Interviewer: How does an antibody grip a site where charged side chains sit among aromatic and aliphatic ones? The target is a YdhG-like domain-containing protein from Pseudomonadota: MTATSEPSASRLIDARIAELGDWRGETLARVRALIHEACPDVTEEWKWRGVPVWSQDGILCTGETYKAAVKLTFAKGAALPDPAGLFNASLEGNTRRAIDIHEGEALEPEAFKALIRAAAALNGGKRGRGSTAAGGAS

The starting Fv is: VH: EVQLVQSGAEVKKPGASVKVSCKASGYNFLIYPIHWVRQAPGQGLEWIGGISPYLGDAIYRRKFQGRVTMTADTSTSTVYMELSSLRSEDTAVYYCARLDEYTLDYWGQGTLVTVSS VL: DVQVTQSPSSLSASVGDRVTITCRSSQSLSDSDAYLGYSWYLHKPGKAPQLLIYEASYRESGVPDRFSGSGSGTDFTLTISSLQPEDFATYYCMQDWDPHVTFGQGTKVEIK

In silico complex, binder last:
């Protein structure tokens, strides 16, 4: 049990998962676990709309929960290798790509973790410089 | 059950301020923003702004920037909207509403604010 | 700056009529996922607004199935298939895909 004296983004993500109380909460919890497996040092954030955000040297993805879908948006998804074809939404975007997960659908764990690792590598271009590397700006 | 209960009607003079409260119950107050919407007599719905209770972050419609302040008190699960420098055009019914993603799913009962000399 | 244009501004109809109300957003909402930010509300004098349709096409719990929503891109429609006496009200579309919320100007549905 991890209790804190001050609210954290991770506590709010816990609360959202619990408040959903259905397949979307279960899906979001599984996605979160896979992200942490792929990137153990990932930072969790909570944005103004009540949206979970996972970051490591910049945003990796967001996890929005709609009535019919859990939507994972990768801000630089167009630049990521996706050999398993996980992206199925926002395909017309210049830089963004998304994965819409519907009730009863399964996210292939190893392909998803590979995609998350690729997002982290893209953010860390030019060996960990804190700003956008040359040729990688967005 | 989710409920948003607002403070009672107010009568104000031009130049004054008004502070309307919205008490939430039946859900986790911290994870859902509260937005404020008003309707002046004979007019449509007008968005004023919204606040996330977790961080106290607020966004305001540009028209109201500088005159509106939204705050949240997590100990009482209550948000407040304060509108200053009131004018007759601010006479309206003011609603709070809960945001779930892109949707205002639960609304308060409304608070009539009348600005008259 | 997002603008939402709702039409018509008013209409007169009889019980049993089919009613169609449309909204069009500005070009800044051309993202194919922008429909997720569209919702429709009913508002009667003396009552709080009531959510009818969210994510462009899903009915809120308790909303009769005579109400339906549709649309894509920038064009969105609310349809009432057979108008009932309790449906005489003002209807608003709303967008929240851009962070500043915008309501349409409203459509007043009056009894003929």
């Amino acid at each position: 049990m991890t209790a804190t004296s001050e609210p954290s983004a991770s506590r709010l993500i816990d609360a959202r998962i619990a408040e959903l109380g259905d397949w979307r909460g279960e899906t979001l919890a599984r996605v979160r676990a896979l992200i942490h497996e792929a990137c153990p040092d990932v930072t969790e954030e909570w944005k103004w709309r009540g949206v979970p955000v996972w970051s490591q040297d910049g945003i990796l993805c967001t996890g929005e929960t709609y009535k019919a879908a859990v939507k994972l948006t990768f801000a630089k998804g167009a630049a990521l290798p996706d050999p398993a074809g996980l992206f199925n939404a926002s395909l017309e975007g210049n830089t963004r790509r998304a994965i819409d997960i519907h009730e009863g659908e399964a996210l292939e764990p190893e392909a998803f973790k590979a995609l998350i690792r690729a997002a982290a590598a893209l953010n860390g271009g030019k060996r960990g410089r804190g700003s956008t590397a040359a040729g990688g700006a967005s | 059950e989710v409920q948003l209960v607002q403070s009672g009607a107010e009568v104000k003079k031009p130049g004054a301020s008004v502070k309307v409260s919205c008490k939430a119950s039946g859900y986790n107050f911290l994870i859902y923003p509260i937005h404020w919407v008003r309707q002046a007599p004979g007019q449509g719905l007008e968005w004023i702004g919204g606040i996330s209770p977790y961080l106290g972050d607020a966004i305001y419609r540009r028209k109201f920037q500088g005159r509106v302040t939204m705050t949240a008190d997590t100990s009482t699960s209550t948000v407040y909207m304060e509108l200053s420098s009131l004018r007759s055009e601010d006479t309206a019914v003011y609603y709070c509403a809960r945001l779930d993603e892109y949707t205002l799913d639960y609304w308060g009962q409304g608070t009539l604010v009348t600005v008259s000399s | 700056d997002v603008q939402v244009t709702q039409s018509p501004s008013s209409l007169s109809a009889s019980v049993g009529d089919r009613v169609t109300i449309t909204c069009r957003s500005s070009q800044s909402l051309s993202d194919s996922d922008a429909y997720l930010g569209y919702s429709w509300y009913l508002h009667k004098p003396g009552k709080a607004p009531q959510l009818l349709i969210y994510e462009a096409s899903y009915r809120e719990s308790g909303v009769p199935d005579r109400f339906s929503g549709s649309g894509s891109g920038t064009d969105f429609t609310l349809t009432i298939s057979s108008l009932q006496p309790e449906d005489f009200a003002t209807y608003y579309c709303m967008q929240d895909w851009d962070p500043h919320v915008t309501f349409g100007q409203g459509t007043k549905v009056e009894i003929k």

Designer: It must cover the greasy parts without stranding the charges. All structures and binding changes here are computed, not measured. H: and L: mark the antibody's heavy and light chains, target residues have no prefix, and numbering is sequential along each chain.

Interviewer: Do H:Y27N, H:P33K and H:E101W together make a weaker binder?

Designer: Yes, far weaker in prediction. Originally H:Pro33 rests on Arg49 and H:Glu101 pairs with Arg16, while H:Tyr27 grazes Glu19. The variant yields no reliable pose, so the cause stays open.

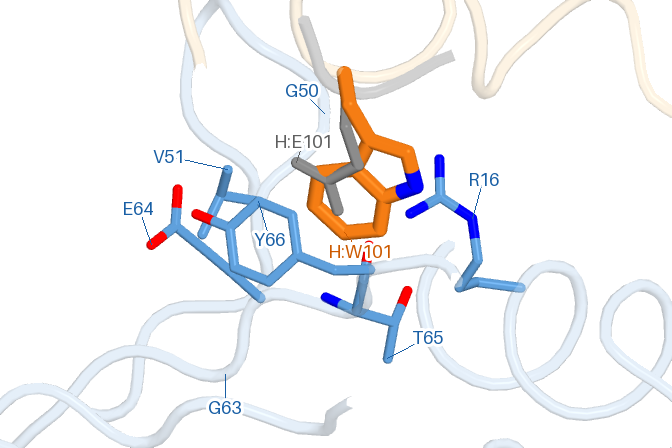
H:E101W near Arg16, Glu64 and Tyr66, with the old side chain gray, the new orange and target residues blue. Dashes in these pictures mark polar contacts in a single prediction; some don't hold up in repeat predictions, and the text doesn't count them.

Interviewer: Assume H:Y54R is introduced. Is binding predicted to drop?

Designer: Yes, steeply, with no trustworthy pose. H:Tyr54 lies against Leu12 and Trp46 and hydrogen-bonds to the backbone of Pro7 and Ala9. A charged arginine probably cannot do both jobs.

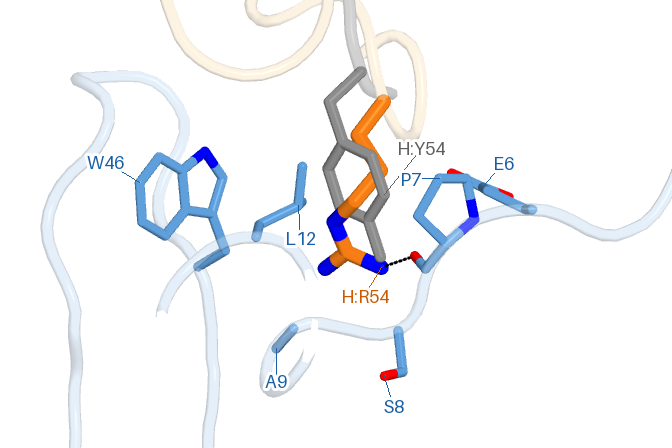
H:Y54R beside Pro7, Ala9, Leu12 and Trp46.

Interviewer: True or false: L:D96E strengthens binding.

Designer: True, predicted binding improves, and this becomes the current lead. The longer acid keeps the salt bridge to Arg49 but gives up a backbone hydrogen bond. Its reach may let the heavy chain settle differently, since H:Pro33 and H:His35 now meet Trp48.

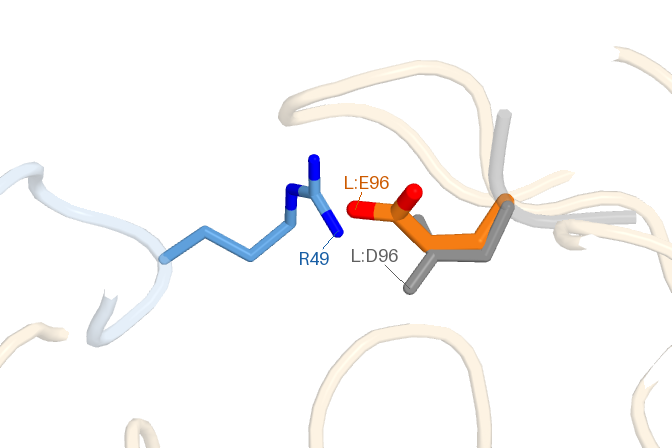
L:D96E beside Arg49.

Interviewer: Do H:G50W and L:E55W weaken that lead?

Designer: Yes, greatly, as modelled. H:Gly50 sits near Trp48, while L:Glu55 touches Tyr66 and bonds to Lys67's backbone. Tryptophan may crowd either place, but no dependable pose shows it.

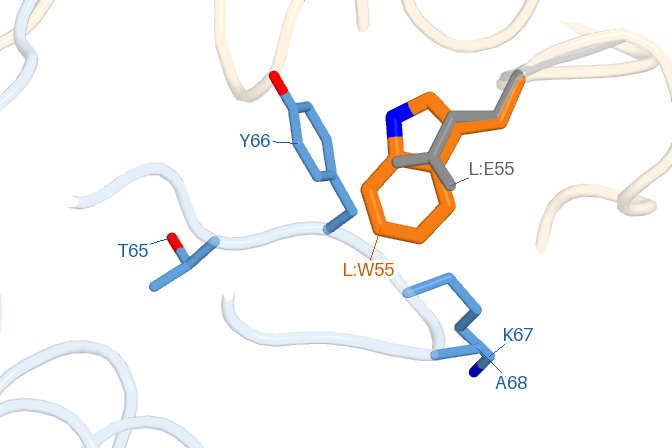
L:E55W near Tyr66 and Lys67, with the variant laid onto the earlier pose.

Interviewer: Suppose H:N28L goes in. Is binding predicted to drop?

Designer: Yes, it is. A backbone hydrogen bond with Glu19 gives way to packing against Ala15 and Glu19, and some contacts with Trp48 vanish. The added nonpolar surface apparently does not compensate.

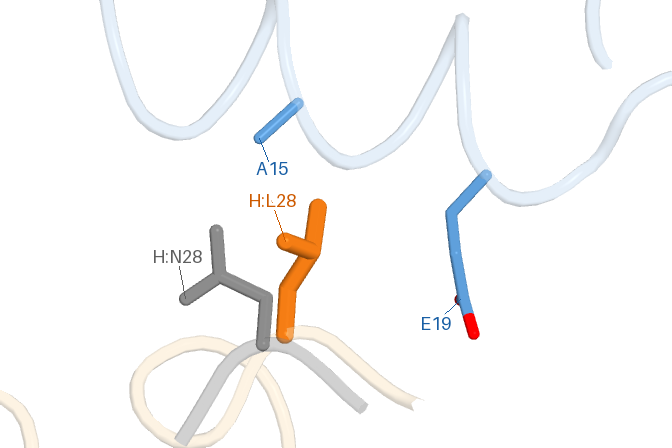
H:N28L beside Ala15 and Glu19.

Interviewer: True or false: H:D100T with L:D98P strengthens binding.

Designer: False; predicted binding weakens. H:Asp100 pairs with Arg16, and L:Asp98 with Lys47 and Arg49. Threonine makes no lasting contact and proline merely leans on Arg49, so lost charge pairing is the likely cost.

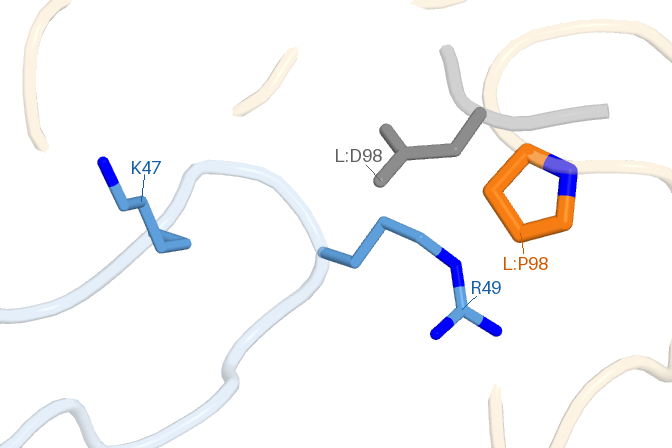
L:D98P beside Lys47 and Arg49.

Interviewer: Might L:S32F with L:D33G make a weaker binder?

Designer: Yes, weaker by prediction. Phenylalanine reaches Thr73 and Arg96, where serine only brushes Ser90 and Glu92. But glycine forfeits L:Asp33's salt bridges to Lys71 and Arg96 and its hydrogen bond to Ser90, which may outweigh that gain.

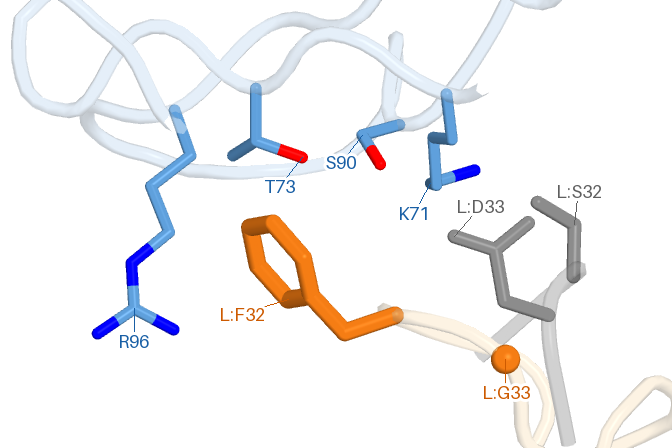
L:S32F and L:D33G near Lys71, Thr73, Ser90 and Arg96, with the old binder laid onto the new pose.

Interviewer: Assume H:Y27R, L:D31E and L:L36V. Does predicted binding fall?

Designer: Yes. H:Arg27 still only grazes Glu19, and L:Val36 still meets Tyr66, but L:Glu31 loses the aspartate's salt bridge to Arg96. An acid's length may matter there, though the swaps cannot be separated.

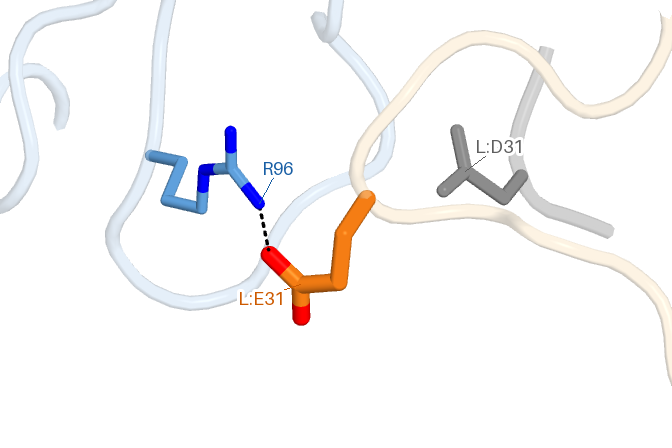
L:D31E near Arg96, with the old binder laid onto the new pose.

Interviewer: True or false: H:I31L, H:E101L and L:L36I strengthen binding.

Designer: True in prediction, and all three enter the current lead. H:Leu31 adds Leu12 and Glu19 to isoleucine's contacts with Ala15, Arg16 and Trp46. H:Leu101 surrenders salt bridges to Arg16 and Arg49, but removes a negative charge beside Glu64 and lies against Glu64, Thr65 and Tyr66. L:Ile36 stays on Tyr66.

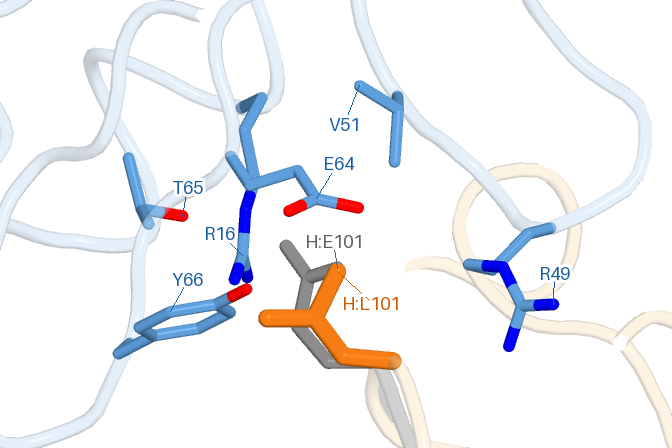
H:E101L among Arg16, Arg49, Glu64, Thr65 and Tyr66.

Interviewer: Does H:I51Y make this a weaker binder?

Designer: Yes, it is expected to. Either residue scarcely reaches Trp48, so the effect looks indirect: H:Leu30 leaves Leu12, and H:Asp57 loses its backbone hydrogen bond to Trp48.

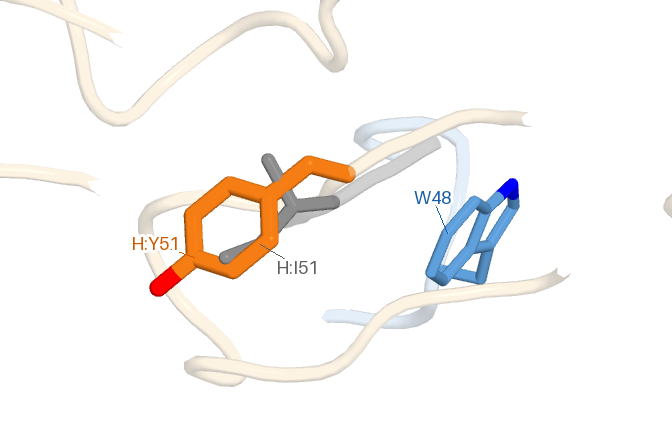
H:I51Y near Trp48.

Interviewer: With H:Y32V, H:P33L and H:L101Y, is binding predicted to drop?

Designer: Yes, sharply. Valine abandons H:Tyr32's hydrogen bond to Glu19. H:Tyr101 bonds to Thr65 but loses the backbone bond to Arg49. H:Leu33 keeps proline's partners, Trp48 and Arg49, yet H:His35 and H:Asp57 let go of Trp48.

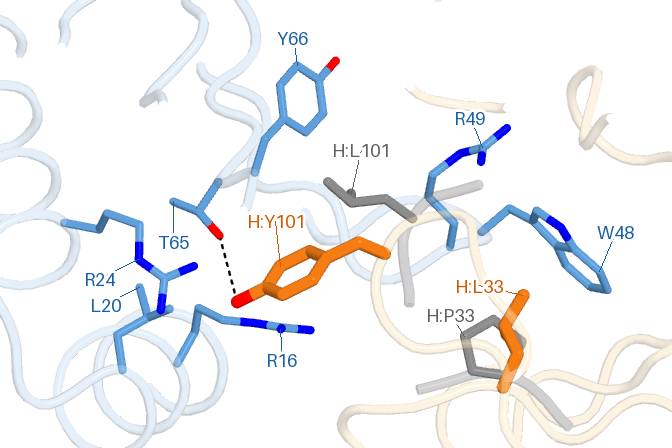
H:L101Y and H:P33L near Arg16, Trp48, Arg49 and Thr65.

Interviewer: True or false: L:D98S strengthens binding.

Designer: False; modelled binding gets weaker. A salt bridge to Arg49 becomes a hydrogen bond, suggesting that the charge itself is useful here.

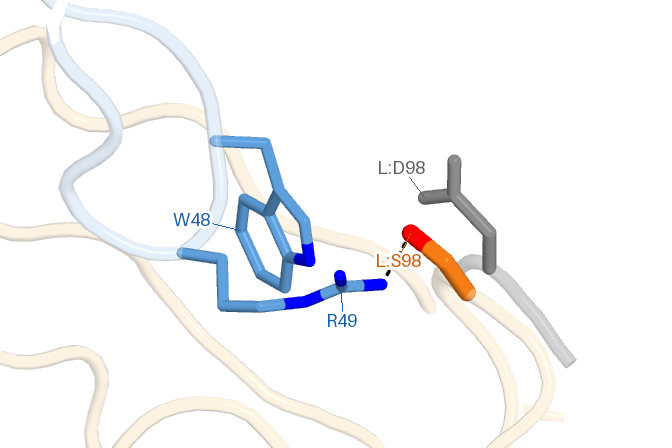
L:D98S beside Trp48 and Arg49.

Interviewer: Would H:P33Y with L:S32W be weaker?

Designer: Yes, much weaker, the prediction says. L:Trp32 gains Arg96, and H:Tyr33 still touches Trp48 and Arg49. However, H:His35, H:Ser52 and H:Asp57 all lose Trp48, perhaps through crowding.

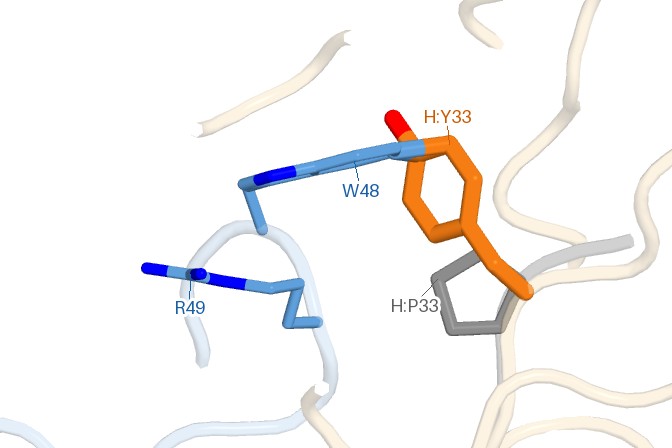
H:P33Y beside Trp48 and Arg49.

Interviewer: Assume H:Y32H and H:L101F. Is binding predicted to drop?

Designer: No, it stays about level, and the current lead stands. Histidine preserves tyrosine's hydrogen bond to Glu19. Phenylalanine keeps the backbone bond to Arg49 while exchanging Glu64 and Tyr66 for Arg16 and Val51, seemingly an even trade.

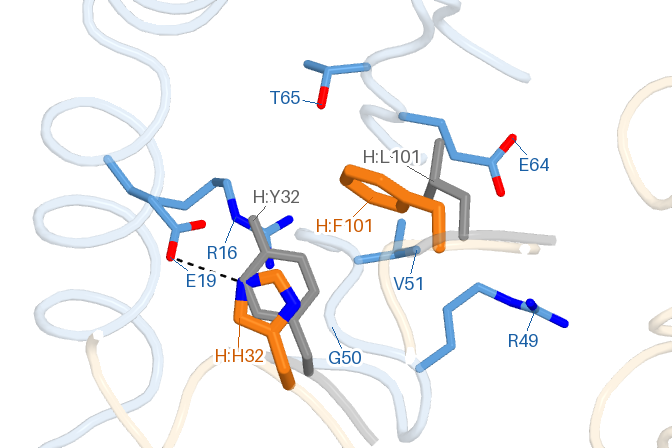
H:L101F and H:Y32H near Arg16, Glu19, Arg49, Val51 and Thr65.

Interviewer: True or false: the reversal H:L31I strengthens binding.

Designer: False; predicted binding is far weaker. Isoleucine loses Leu12 and Glu19, and H:Leu101's bond to Arg49 goes too. This isolates the value of H:Leu31, whose branch, farther from the backbone, probably fits the target helix better.

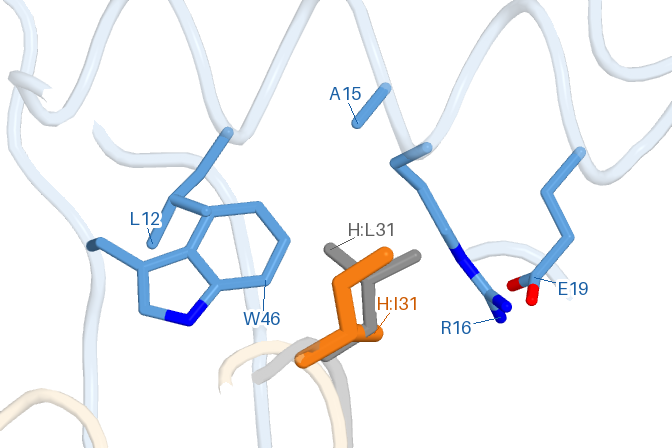
H:L31I among Leu12, Ala15, Arg16, Glu19 and Trp46.

Interviewer: Does H:P33Y alone make a weaker binder?

Designer: Yes, far weaker as computed. Tyrosine adds a hydrogen bond to Trp48's backbone, but H:His35, H:Ser52 and H:Asp57 again lose that residue. Compact proline seems to leave its neighbours room to close in.

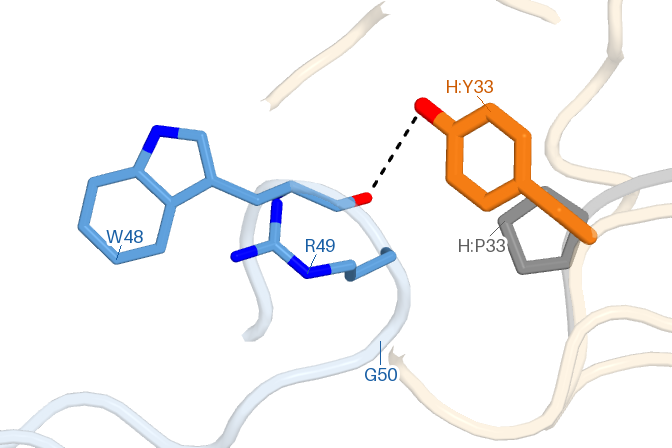
H:P33Y beside Trp48, Arg49 and Gly50.

Interviewer: Suppose H:Y32H comes with H:D57E. Is binding predicted to drop?

Designer: No, it is predicted to rise, and both swaps are kept. H:His32 holds Glu19 as tyrosine does, and H:Glu57 retains the backbone bond to Trp48. Elsewhere, L:Glu55 regains its bond to Lys67's backbone, but that also happens in weaker variants. The contacts do not explain the gain.

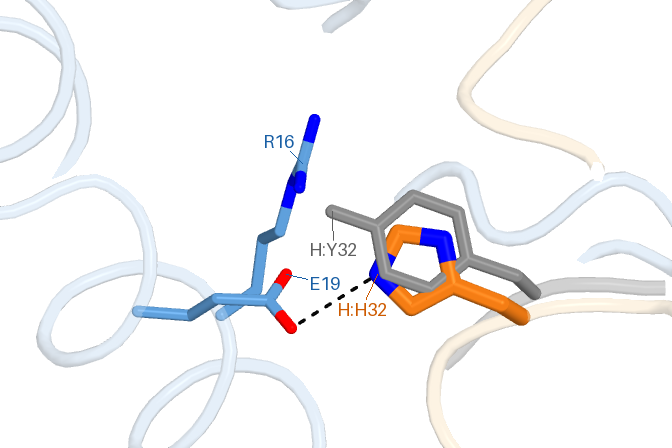
H:Y32H beside Arg16 and Glu19.

Interviewer: Which design is best overall?

Designer: That one, carrying H:I31L, H:Y32H, H:D57E, H:E101L, L:L36I and L:D96E. Its interface is confidently modelled, and it is predicted to bind far better than the start: VH: EVQLVQSGAEVKKPGASVKVSCKASGYNFLLHPIHWVRQAPGQGLEWIGGISPYLGEAIYRRKFQGRVTMTADTSTSTVYMELSSLRSEDTAVYYCARLDLYTLDYWGQGTLVTVSS VL: DVQVTQSPSSLSASVGDRVTITCRSSQSLSDSDAYIGYSWYLHKPGKAPQLLIYEASYRESGVPDRFSGSGSGTDFTLTISSLQPEDFATYYCMQEWDPHVTFGQGTKVEIK

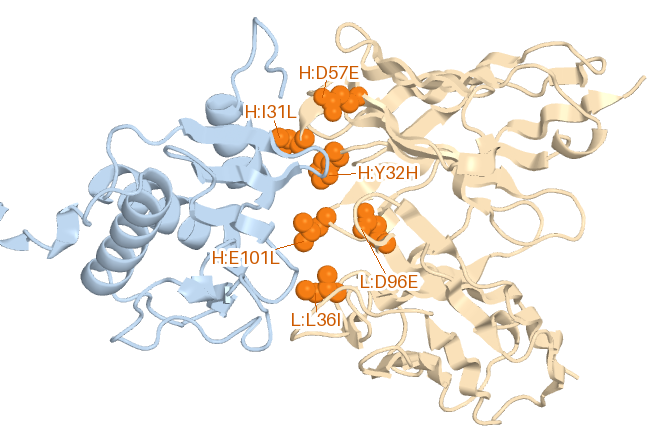
The final complex, with the target pale blue, the binder pale orange and side chains that differ from the start as orange spheres.

Interviewer: So what does this target want from a binder?

Designer: The predictions favor close nonpolar fit at Leu12 and Trp46, supplied by H:Leu31 and by H:Tyr54, which also bonds to the target backbone. Glu19 suits a hydrogen-bonding ring, H:His32 or H:Tyr32. Around Trp48 they favor compact H:Pro33, with H:His35, H:Ser52 and H:Glu57 close by.

They also favor acids facing the arginines: L:Glu96 and L:Asp98 at Arg49 and, less certainly, H:Asp100 at Arg16 and L:Asp31 at Arg96. Beside Glu64, nonpolar H:Leu101 appears suitable, though it is never changed alone. They argue against removing those acids, replacing H:Asn28 with leucine, H:Leu31 with isoleucine or H:Tyr54 with arginine, and adding bulk at H:Pro33 or H:Ile51.